# A nanobody against a cyanobacterial DUF2442 protein

The target is a DUF2442 domain-containing protein from Cyanobacteriota, possibly a single domain of it: MSSMVVKQILSWQIPPDVPNLPANLMSGAIVRLTIEFDGHGYCLLVKETNGDYTFSEWHASLKTAEKRATQLFSPKGRDWETVGLQ

The starting design is a 121-residue nanobody (VHH): QVQLVESGGGLVQAGGSLRLSCAASGFTSDNDVMHWYRQAPGKEREWVAAINAGDGSLHYADSVKGRFTISRDNAKNTVYLQMNSLKPEDTAVYYCNVEIFYSPDDYDEYWGQGTQVTVSA

The two are predicted to dock like this:
């Protein structure tokens, strides 16, 4: 069973005041955020567009994956594009 | 009151194997997810593997697929990470983490103290 993107922000520019921003990611950097459903849960994937930052984390619920993305990168609920909803 | 205690770390040569344990106490739930994370010096903590008590499913980061196996002994409330074909880049402090869900949106999270794994070239 292949994974399926359910939420994404294809081009997220890191704001200047993100608390607890990962040390190897700079404000103003552009990342792609995706959340993929794998049949059992949700994988938060983050990749810097023009750099080396990558991140992956599995979560049992969509809300925990979204909360984690907000904690690290500051997108809000309205910033996500919903993809592949059933 | 929730405690997670990791053990089984050590020094091993590349290509070798180790088995980590995470003994959990202070909660009773079949609606929890247990994770392994690791943190190498100078790097941020990265997720390694998860086991969902609810449906029994297992999940792995791409960097460890095929080499690491997560498992759980429910009678002992203990999660294991079997690490095979170890590489120097697997060197890190390995942390156990649990998410205990009361509802899909309401959970508590706990961390262990970590156990050091060192893989020599």
């Amino acid at each position: 069973m292949s994974s399926m993107v359910v939420k994404q922000i294809l081009s997220w520019q890191i704001p200047p005041d993100v608390p607890n921003l990962p040390a190897n990611l700079m404000s103003g950097a552009i990342v792609r955020l995706t959340i993929e459903f794998d049949g059992h849960g949700y994988c938060l994937l983050v990749k810097e567009t023009n750099g080396d930052y990558t991140f992956s984390e599995w979560h049992a619920s969509l809300k925990t994956a979204e909360k984690r993305a907000t904690q690290l990168f500051s997108p809000k609920g309205r910033d996500w594009e919903t993809v592949g909803l059933q | 009151q929730v405690q997670l205690v990791e053990s089984g770390g050590g020094l091993v040569q590349a290509g070798g194997s180790l088995r980590l344990s995470c003994a959990a106490s202070g909660f009773t739930s079949d609606n929890d997810v247990m994770h392994w994370y690791r943190q190498a010096p100078g790097k941020e903590r990265e997720w390694v593997a998860a086991i969902n008590a609810g449906d029994g499913s297992l999940h792995y980061a791409d960097s460890v697929k095929g080499r690491f196996t997560i498992s759980r002994d429910n009678a002992k409330n203990t999660v294991y990470l079997q690490m095979n074909s170890l590489k120097p880049e697997d060197t890190a402090v390995y942390y156990c983490n649990v998410e205990i869900f009361y509802s899909p949106d309401d959970y508590d999270e706990y961390w262990g103290q970590g156990t050091q794994v060192t893989v020599s070239a």

The site centres on a target strand running from T54 to H59, followed by loop residues A60 and S61 and a helix bearing K63, T64 and K67. Target loop residues P22, D38, H40 and Y53 border it. At the start, binder V33, H35, W47, A50 and H59 gather around target W58, and binder Y37 hydrogen-bonds to target E57. CDR2 meets target H40, while CDR3 reaches the helix.

All structures and outcomes here are computed, not measured. Numbering is sequential along each chain, with no antibody scheme applied. Each trial is compared with the working design, the best so far.

## H59->P / D105->Q

Binder H59 in CDR2 lies against target H40 and W58 and hydrogen-bonds to the latter. Binder D105 in CDR3 rests on target K63. The pair of mutations is predicted to diminish binding, and the variant cannot be placed reliably. Proline cannot replace histidine's hydrogen bonding and may distort CDR2, though either change could be responsible.

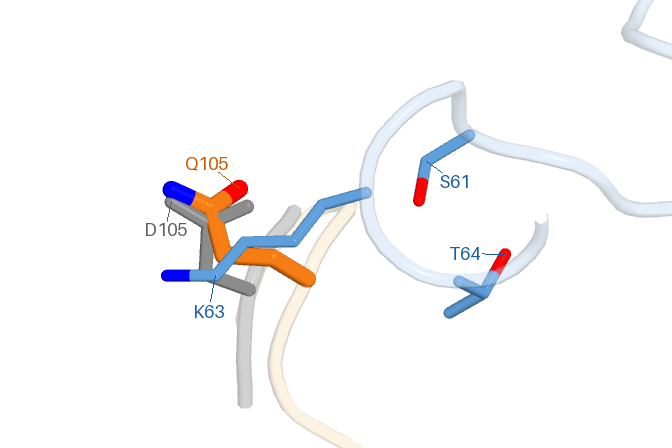
D105->Q laid onto the earlier pose near target S61, K63 and T64, with the old side chain gray, the new one orange and target residues blue. These views use one predicted model apiece and draw its polar contacts as dashes; a bond that most other predictions lack is treated as absent in the text.

## D105->Q

This trial changes only the binder aspartate beside target K63. The variant is expected to be a weaker binder, and its position on the target is uncertain. A short, negative side chain probably suits this lysine-bearing helix better than a longer, neutral amide.

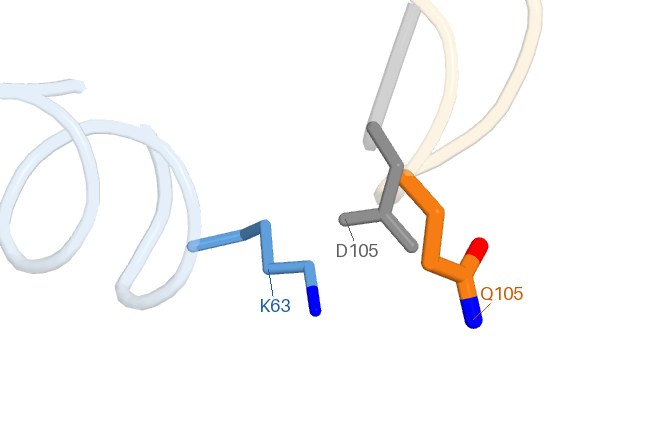
D105->Q beside target K63.

## S57->A / F101->Y

Binder S57 in CDR2 touches target H40, and binder F101 in CDR3 covers target A60 and T64. Together the mutations are predicted to diminish binding. No dependable pose emerges, so it is unclear whether removing one hydroxyl or adding the other matters more.

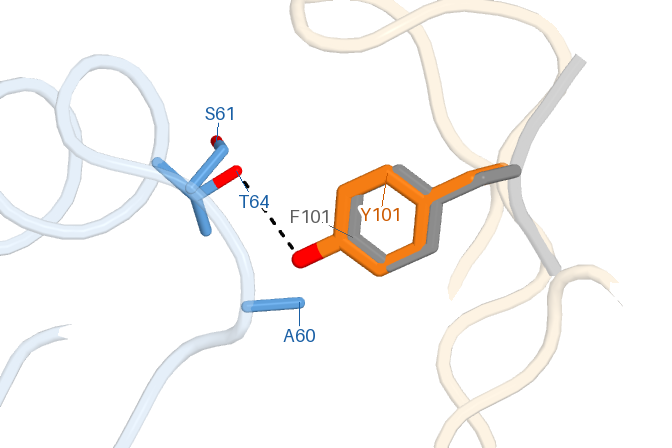
F101->Y with target A60, S61 and T64.

## V33->F / F101->W

Binder V33 in CDR1 sits against target W58, and binder F101 against target A60 and T64. A weaker binder is expected, with no trustworthy placement. Both side chains grow, so crowding is a plausible cause.

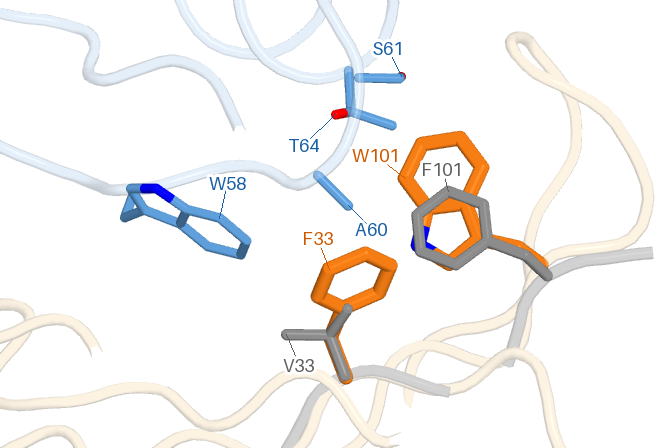
V33->F and F101->W laid onto the earlier pose near target W58, A60, S61 and T64.

## H35->L / D55->Q

Binder H35 in CDR1 leans on target W58, while binder D55 in CDR2 hydrogen-bonds to target H40. This combination is predicted to diminish binding and leaves the pose unresolved. Leucine removes a polar ring and glutamine removes a charge, and either loss may count.

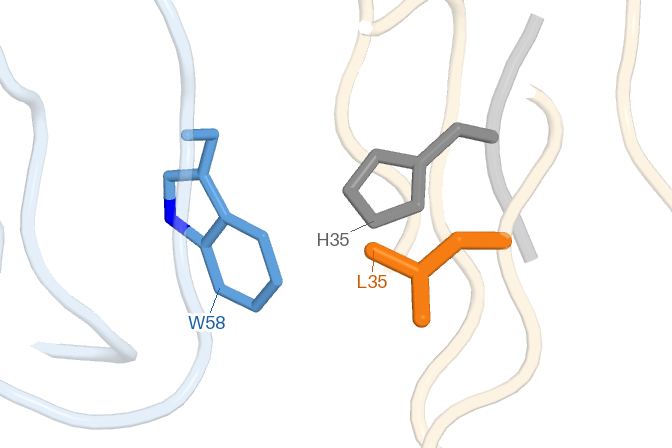
H35->L beside target W58.

## N52->L / D55->L

In CDR2, binder N52 grazes target W58 and A60, and binder D55 holds its hydrogen bond to target H40. The double leucine variant is expected to be a weaker binder and finds no convincing pose. Leucine cannot make that bond, which may contribute.

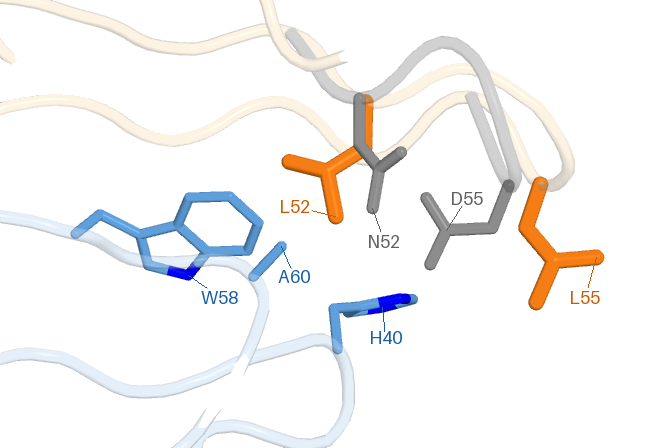
N52->L and D55->L laid onto the earlier pose near target H40, W58 and A60.

## H35->F / Y107->R

Binder H35 contacts target W58, and binder Y107 in CDR3 lies on target T64. These mutations are predicted to diminish binding, again without a reliable pose. Phenylalanine offers no polar group, while arginine may be unwelcome near the target helix's lysines. The starting design remains the working design.

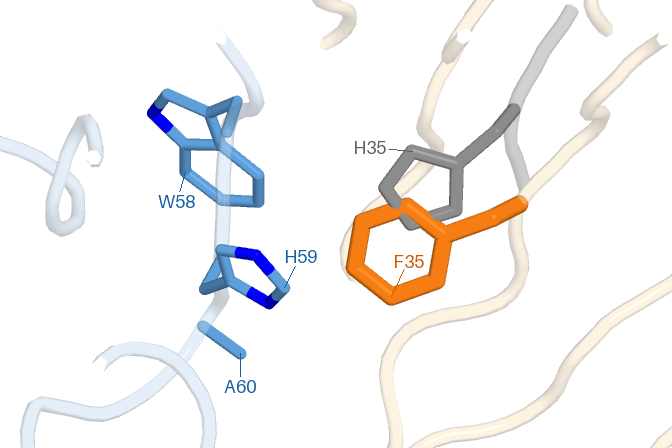
H35->F with target W58, H59 and A60.

## G54->K / P104->D

Binder G54 in CDR2 has no lasting contact with the target, and binder P104 in CDR3 only brushes target S61. The pair is predicted to boost binding greatly, and both mutations enter the working design.

Binder D104 now rests on target S61 and hydrogen-bonds to it through its own backbone, while binder K54 makes no consistent contact. Binder N52 settles against target W58, binder H35 eases away from it, and binder F101 leaves target T64. Replacing proline frees a backbone NH and may let CDR3 fit better, but neither mutation is tested alone.

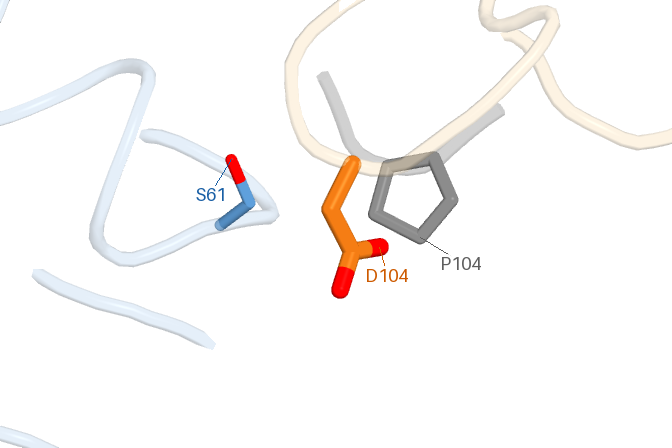
P104->D beside target S61.

## D32->Y / H35->K

In CDR1, binder D32 has no regular target partner, and binder H35 now only skims target W58. The variant is expected to be a stronger binder and becomes the working design.

Binder K35 hydrogen-bonds to the backbone of target W58, whereas binder Y32 still has no partner. Binder W47 picks up target S56, and binder D105 gains a hydrogen bond to target S61. Binder F101 and D104 lose their packing on target A60 and S61, respectively. Lysine's reach to the strand backbone is a likely benefit, although Y32 may also contribute.

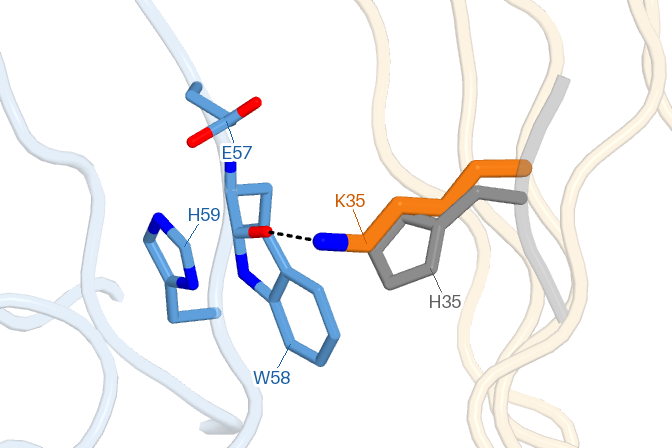
H35->K with target E57, W58 and H59.

## D55->Q / S57->Q

Binder D55 is now in only faint contact with target H40, while binder S57 lies against it. The two glutamines are predicted to diminish binding sharply, and no credible pose remains. This part of CDR2 may have little room for longer side chains.

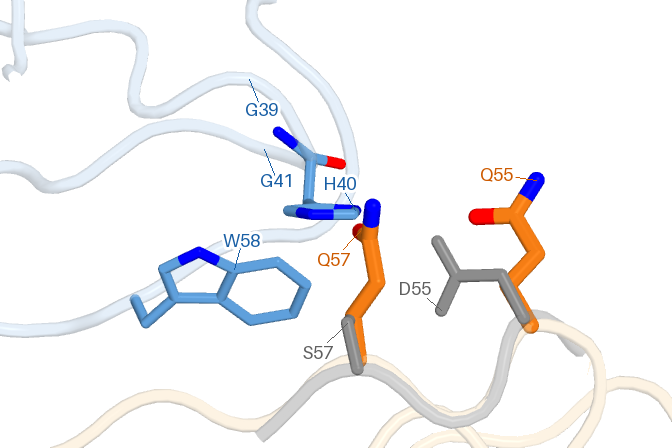
D55->Q and S57->Q laid onto the earlier pose near target G39, H40, G41 and W58.

## K35->H / L58->T

Binder K35 bonds to the backbone of target W58, and binder L58 in CDR2 makes no sustained contact. A much weaker binder is expected.

The restored histidine lies against target W58 without the backbone bond, and binder T58 stays unengaged. Binder F101 regains target A60, but binder W47 loses target S56 and binder D105 loses its bond to target S61. The missing lysine is a likely cause, though T58 could affect the binder's own structure.

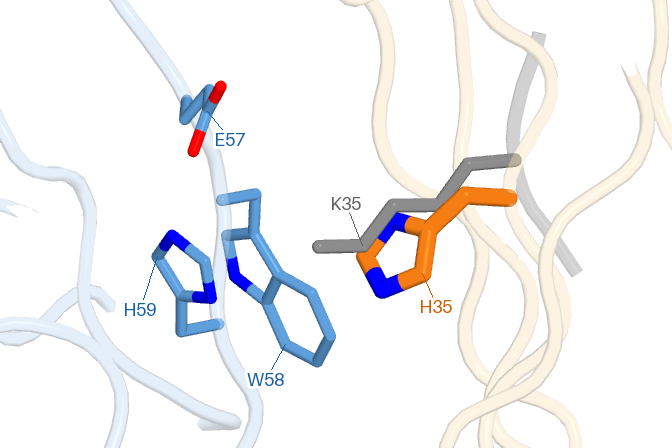
K35->H with target E57, W58 and H59.

## H59->M / D105->R

Binder H59 hydrogen-bonds to target D38 and W58 and lies against target H40 and W58. Binder D105 bonds to target S61, touches target K63 and reaches target K67 through a backbone hydrogen bond. Replacing both is predicted to diminish binding severely.

The nanobody adopts a different pose, with binder M59 against target S2, S3, M4, F37 and D38, and binder R105 without a stable partner. Losing histidine's bonds and reversing the charge beside the lysines probably undermine the original arrangement.

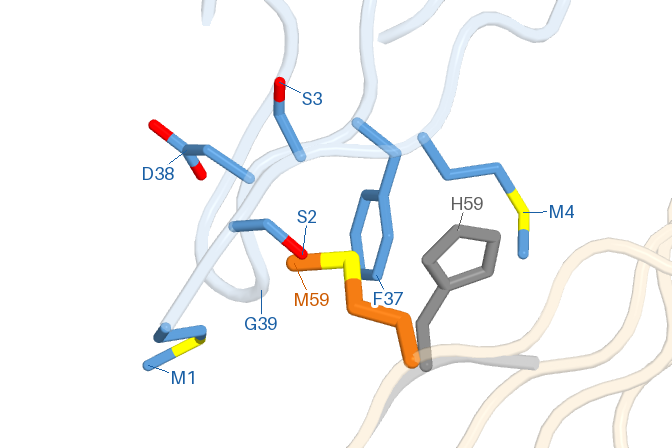
H59->M, with the old binder laid onto the new pose, near target S2, S3, M4, F37 and D38.

## D55->E

Binder D55, at the fringe of target H40, is lengthened by one methylene and keeps its charge. The variant is expected to be a far weaker binder and cannot be positioned with confidence. So light a contact does not explain the loss. Aspartate's short geometry may help shape the CDR2 turn.

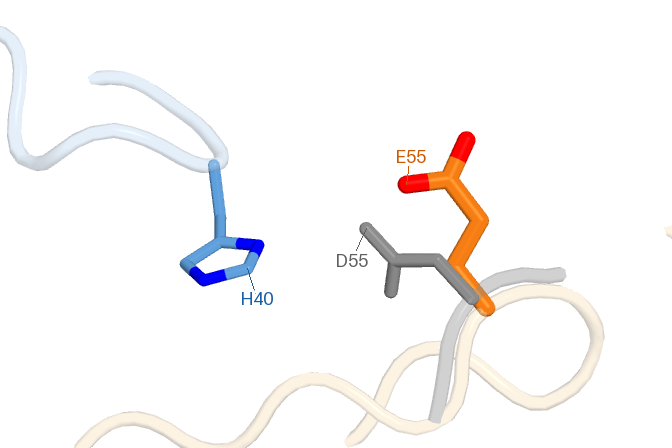
D55->E laid onto the earlier pose beside target H40.

## K35->H / E109->D

Binder K35 supplies the bond to target W58's backbone, while binder E109 in CDR3 has no persistent contact. These mutations are predicted to diminish binding substantially.

Binder H35 only grazes target W58, and binder D109 gains no partner. Binder F101 returns to target A60 as binder D105 loses its bond to target S61. Histidine at 35 has now fared badly alongside different mutations, which strengthens the case for lysine.

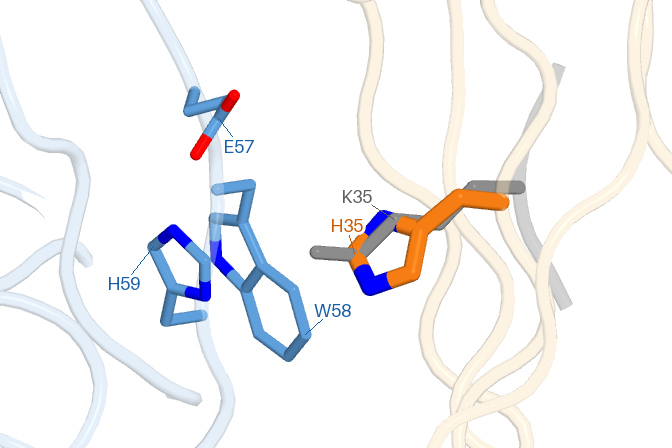
K35->H near target E57, W58 and H59.

## E109->Q

Binder E109, which has no steady partner on the target, trades its acid for an amide. This is predicted to boost binding, and the working design takes Q109.

The glutamine is also out of steady contact. Binder F101 regains target A60, and binder W47 releases target S56. Direct contacts do not explain the gain, though removing a charge from the acidic CDR3 may change how the loop sits.

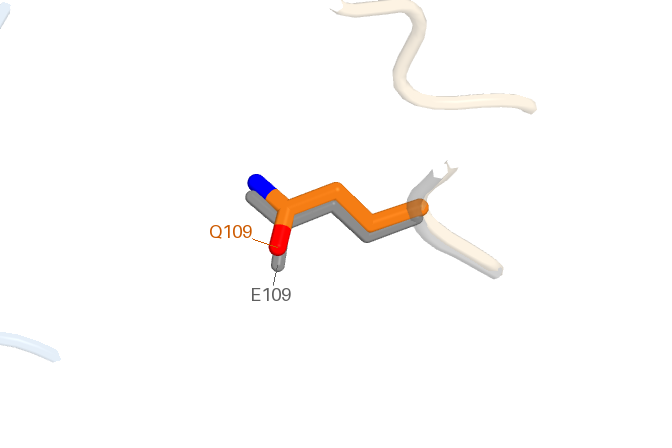
E109->Q, with no target residue close enough to draw.

## D104->I

Binder D104 by now only brushes target S61. Predicted binding is essentially unchanged, so the working design keeps aspartate. Isoleucine makes the same marginal contact, suggesting that any earlier benefit here came from removing proline more than from adding charge.

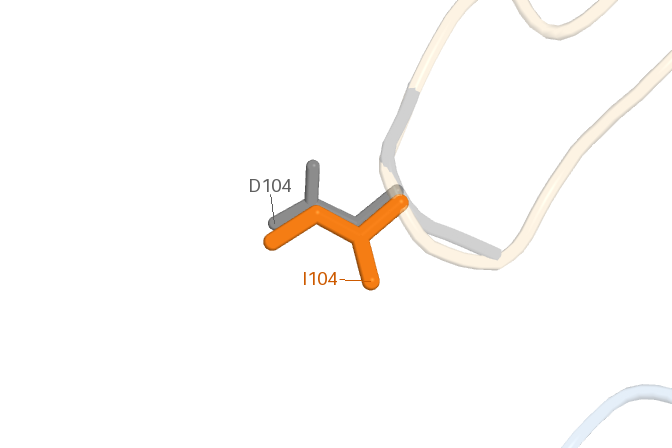
D104->I, with no target residue near enough to show.

## V33->T / D55->T

Binder V33 rests on target W58, and binder D55 lightly meets target H40. The variant is expected to be a weaker binder.

Binder T33 retains its contact, but binder T55 has no steady one. Hydrogen bonds from binder H59 to target D38 and binder D105 to target S61 disappear. So does a salt bridge between binder D106 and target K67, while binder D105 forms one with target K63. A polar group against tryptophan or a disturbed CDR2 turn could account for the decline.

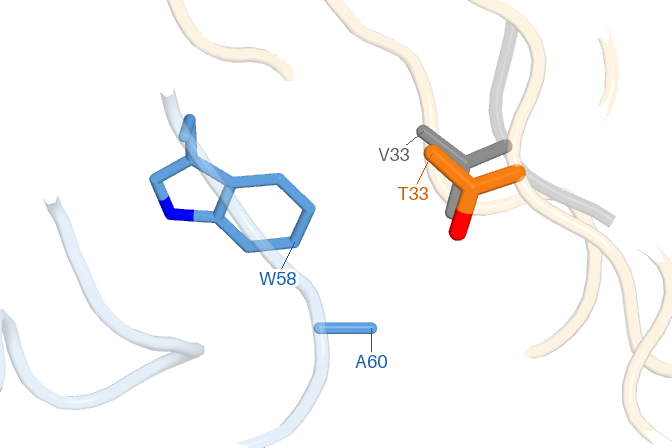
V33->T with target W58 and A60.

## F101->S

Binder F101 lays its ring on target A60. Shrinking it to serine is predicted to diminish binding.

Binder S101 loses steady contact. Binder E44 leaves target Y53 for the backbone of target A23, binder K35 gains a bond to target H59, and binder D105 trades its bond to target S61 for a salt bridge with target K63. These new polar contacts apparently do not make up for the lost ones and the missing ring.

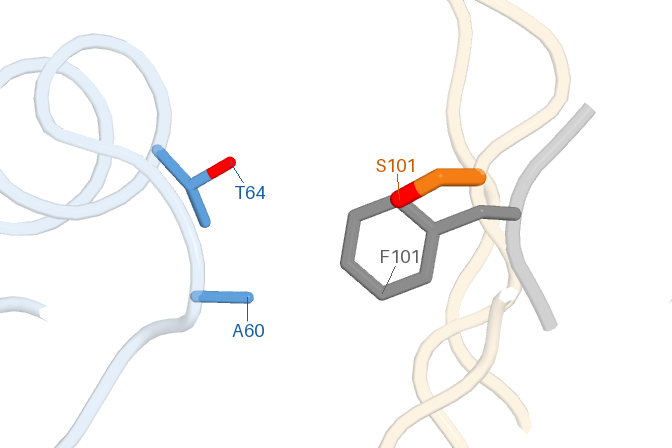
F101->S near target A60 and T64.

## F101->H / D105->N

Binder F101 covers target A60, while binder D105 bonds to target S61 and rests on target K63. A much weaker binder is expected from this pair.

Binder H101 only skims target A60 and T64. Binder N105 keeps target K63 but loses the bond to target S61, and binder D106 loses its salt bridge with target K67. Binder N52 regains target W58, and binder D104 regains its backbone bond to target S61. A more polar ring and a neutralised acid both plausibly loosen CDR3's hold.

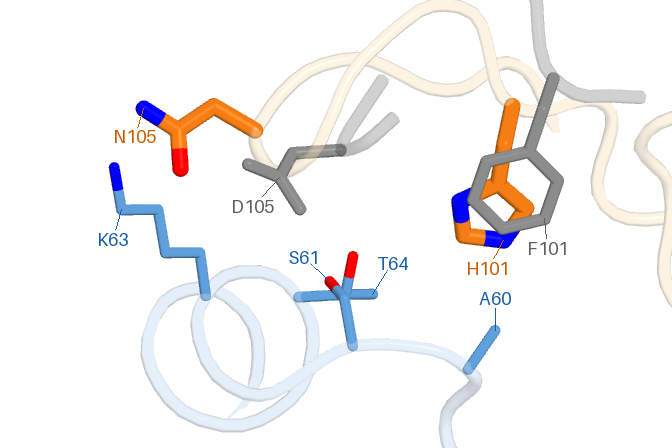
F101->H and D105->N with target A60, S61, K63 and T64.

## The final design

The best design overall carries D32->Y / H35->K / G54->K / P104->D / E109->Q. It has a confidently modelled interface and is expected to be a far stronger binder than the start.

Its sequence is: QVQLVESGGGLVQAGGSLRLSCAASGFTSDNYVMKWYRQAPGKEREWVAAINAKDGSLHYADSVKGRFTISRDNAKNTVYLQMNSLKPEDTAVYYCNVEIFYSDDDYDQYWGQGTQVTVSA

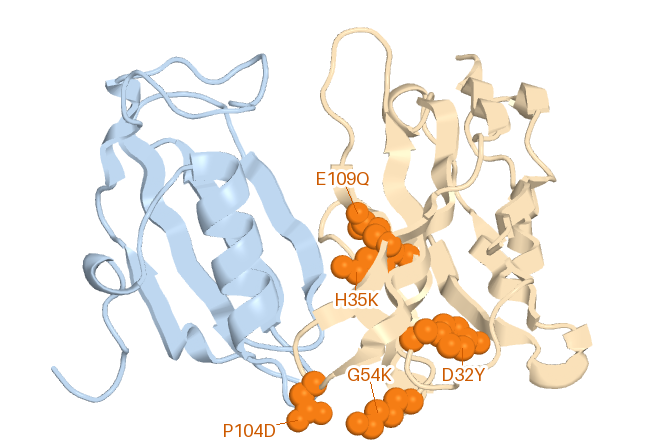
The whole final complex, with the target pale blue, the binder pale orange and side chains that differ from the start as orange spheres.

## What this target wants

The predictions favor a binder built around target W58. Binder V33 and W47 give it nonpolar packing, K35 reaches its backbone, and H59 bonds to both it and target D38. Nearby, binder Y37 bonds to target E57, and binder E44 meets target P22 and Y53. Like W47, these two framework residues were never varied.

Near target H40, the predictions favor keeping binder D55 and a small residue at 57. Toward the helix, they favor binder F101 on target A60, Y107 on target T64, and acids at 105 and 106 facing target K63 and K67, although position 106 is untested. Binder position 104 accepts aspartate or isoleucine, and 109 does better with glutamine than glutamate.

The clearest changes to avoid, each tested alone, are lengthening binder D55, replacing D105 with glutamine and shrinking F101 to serine. Paired mutations also argue against histidine at 35, replacing binder H59, and adding bulk at 33 and 101 together.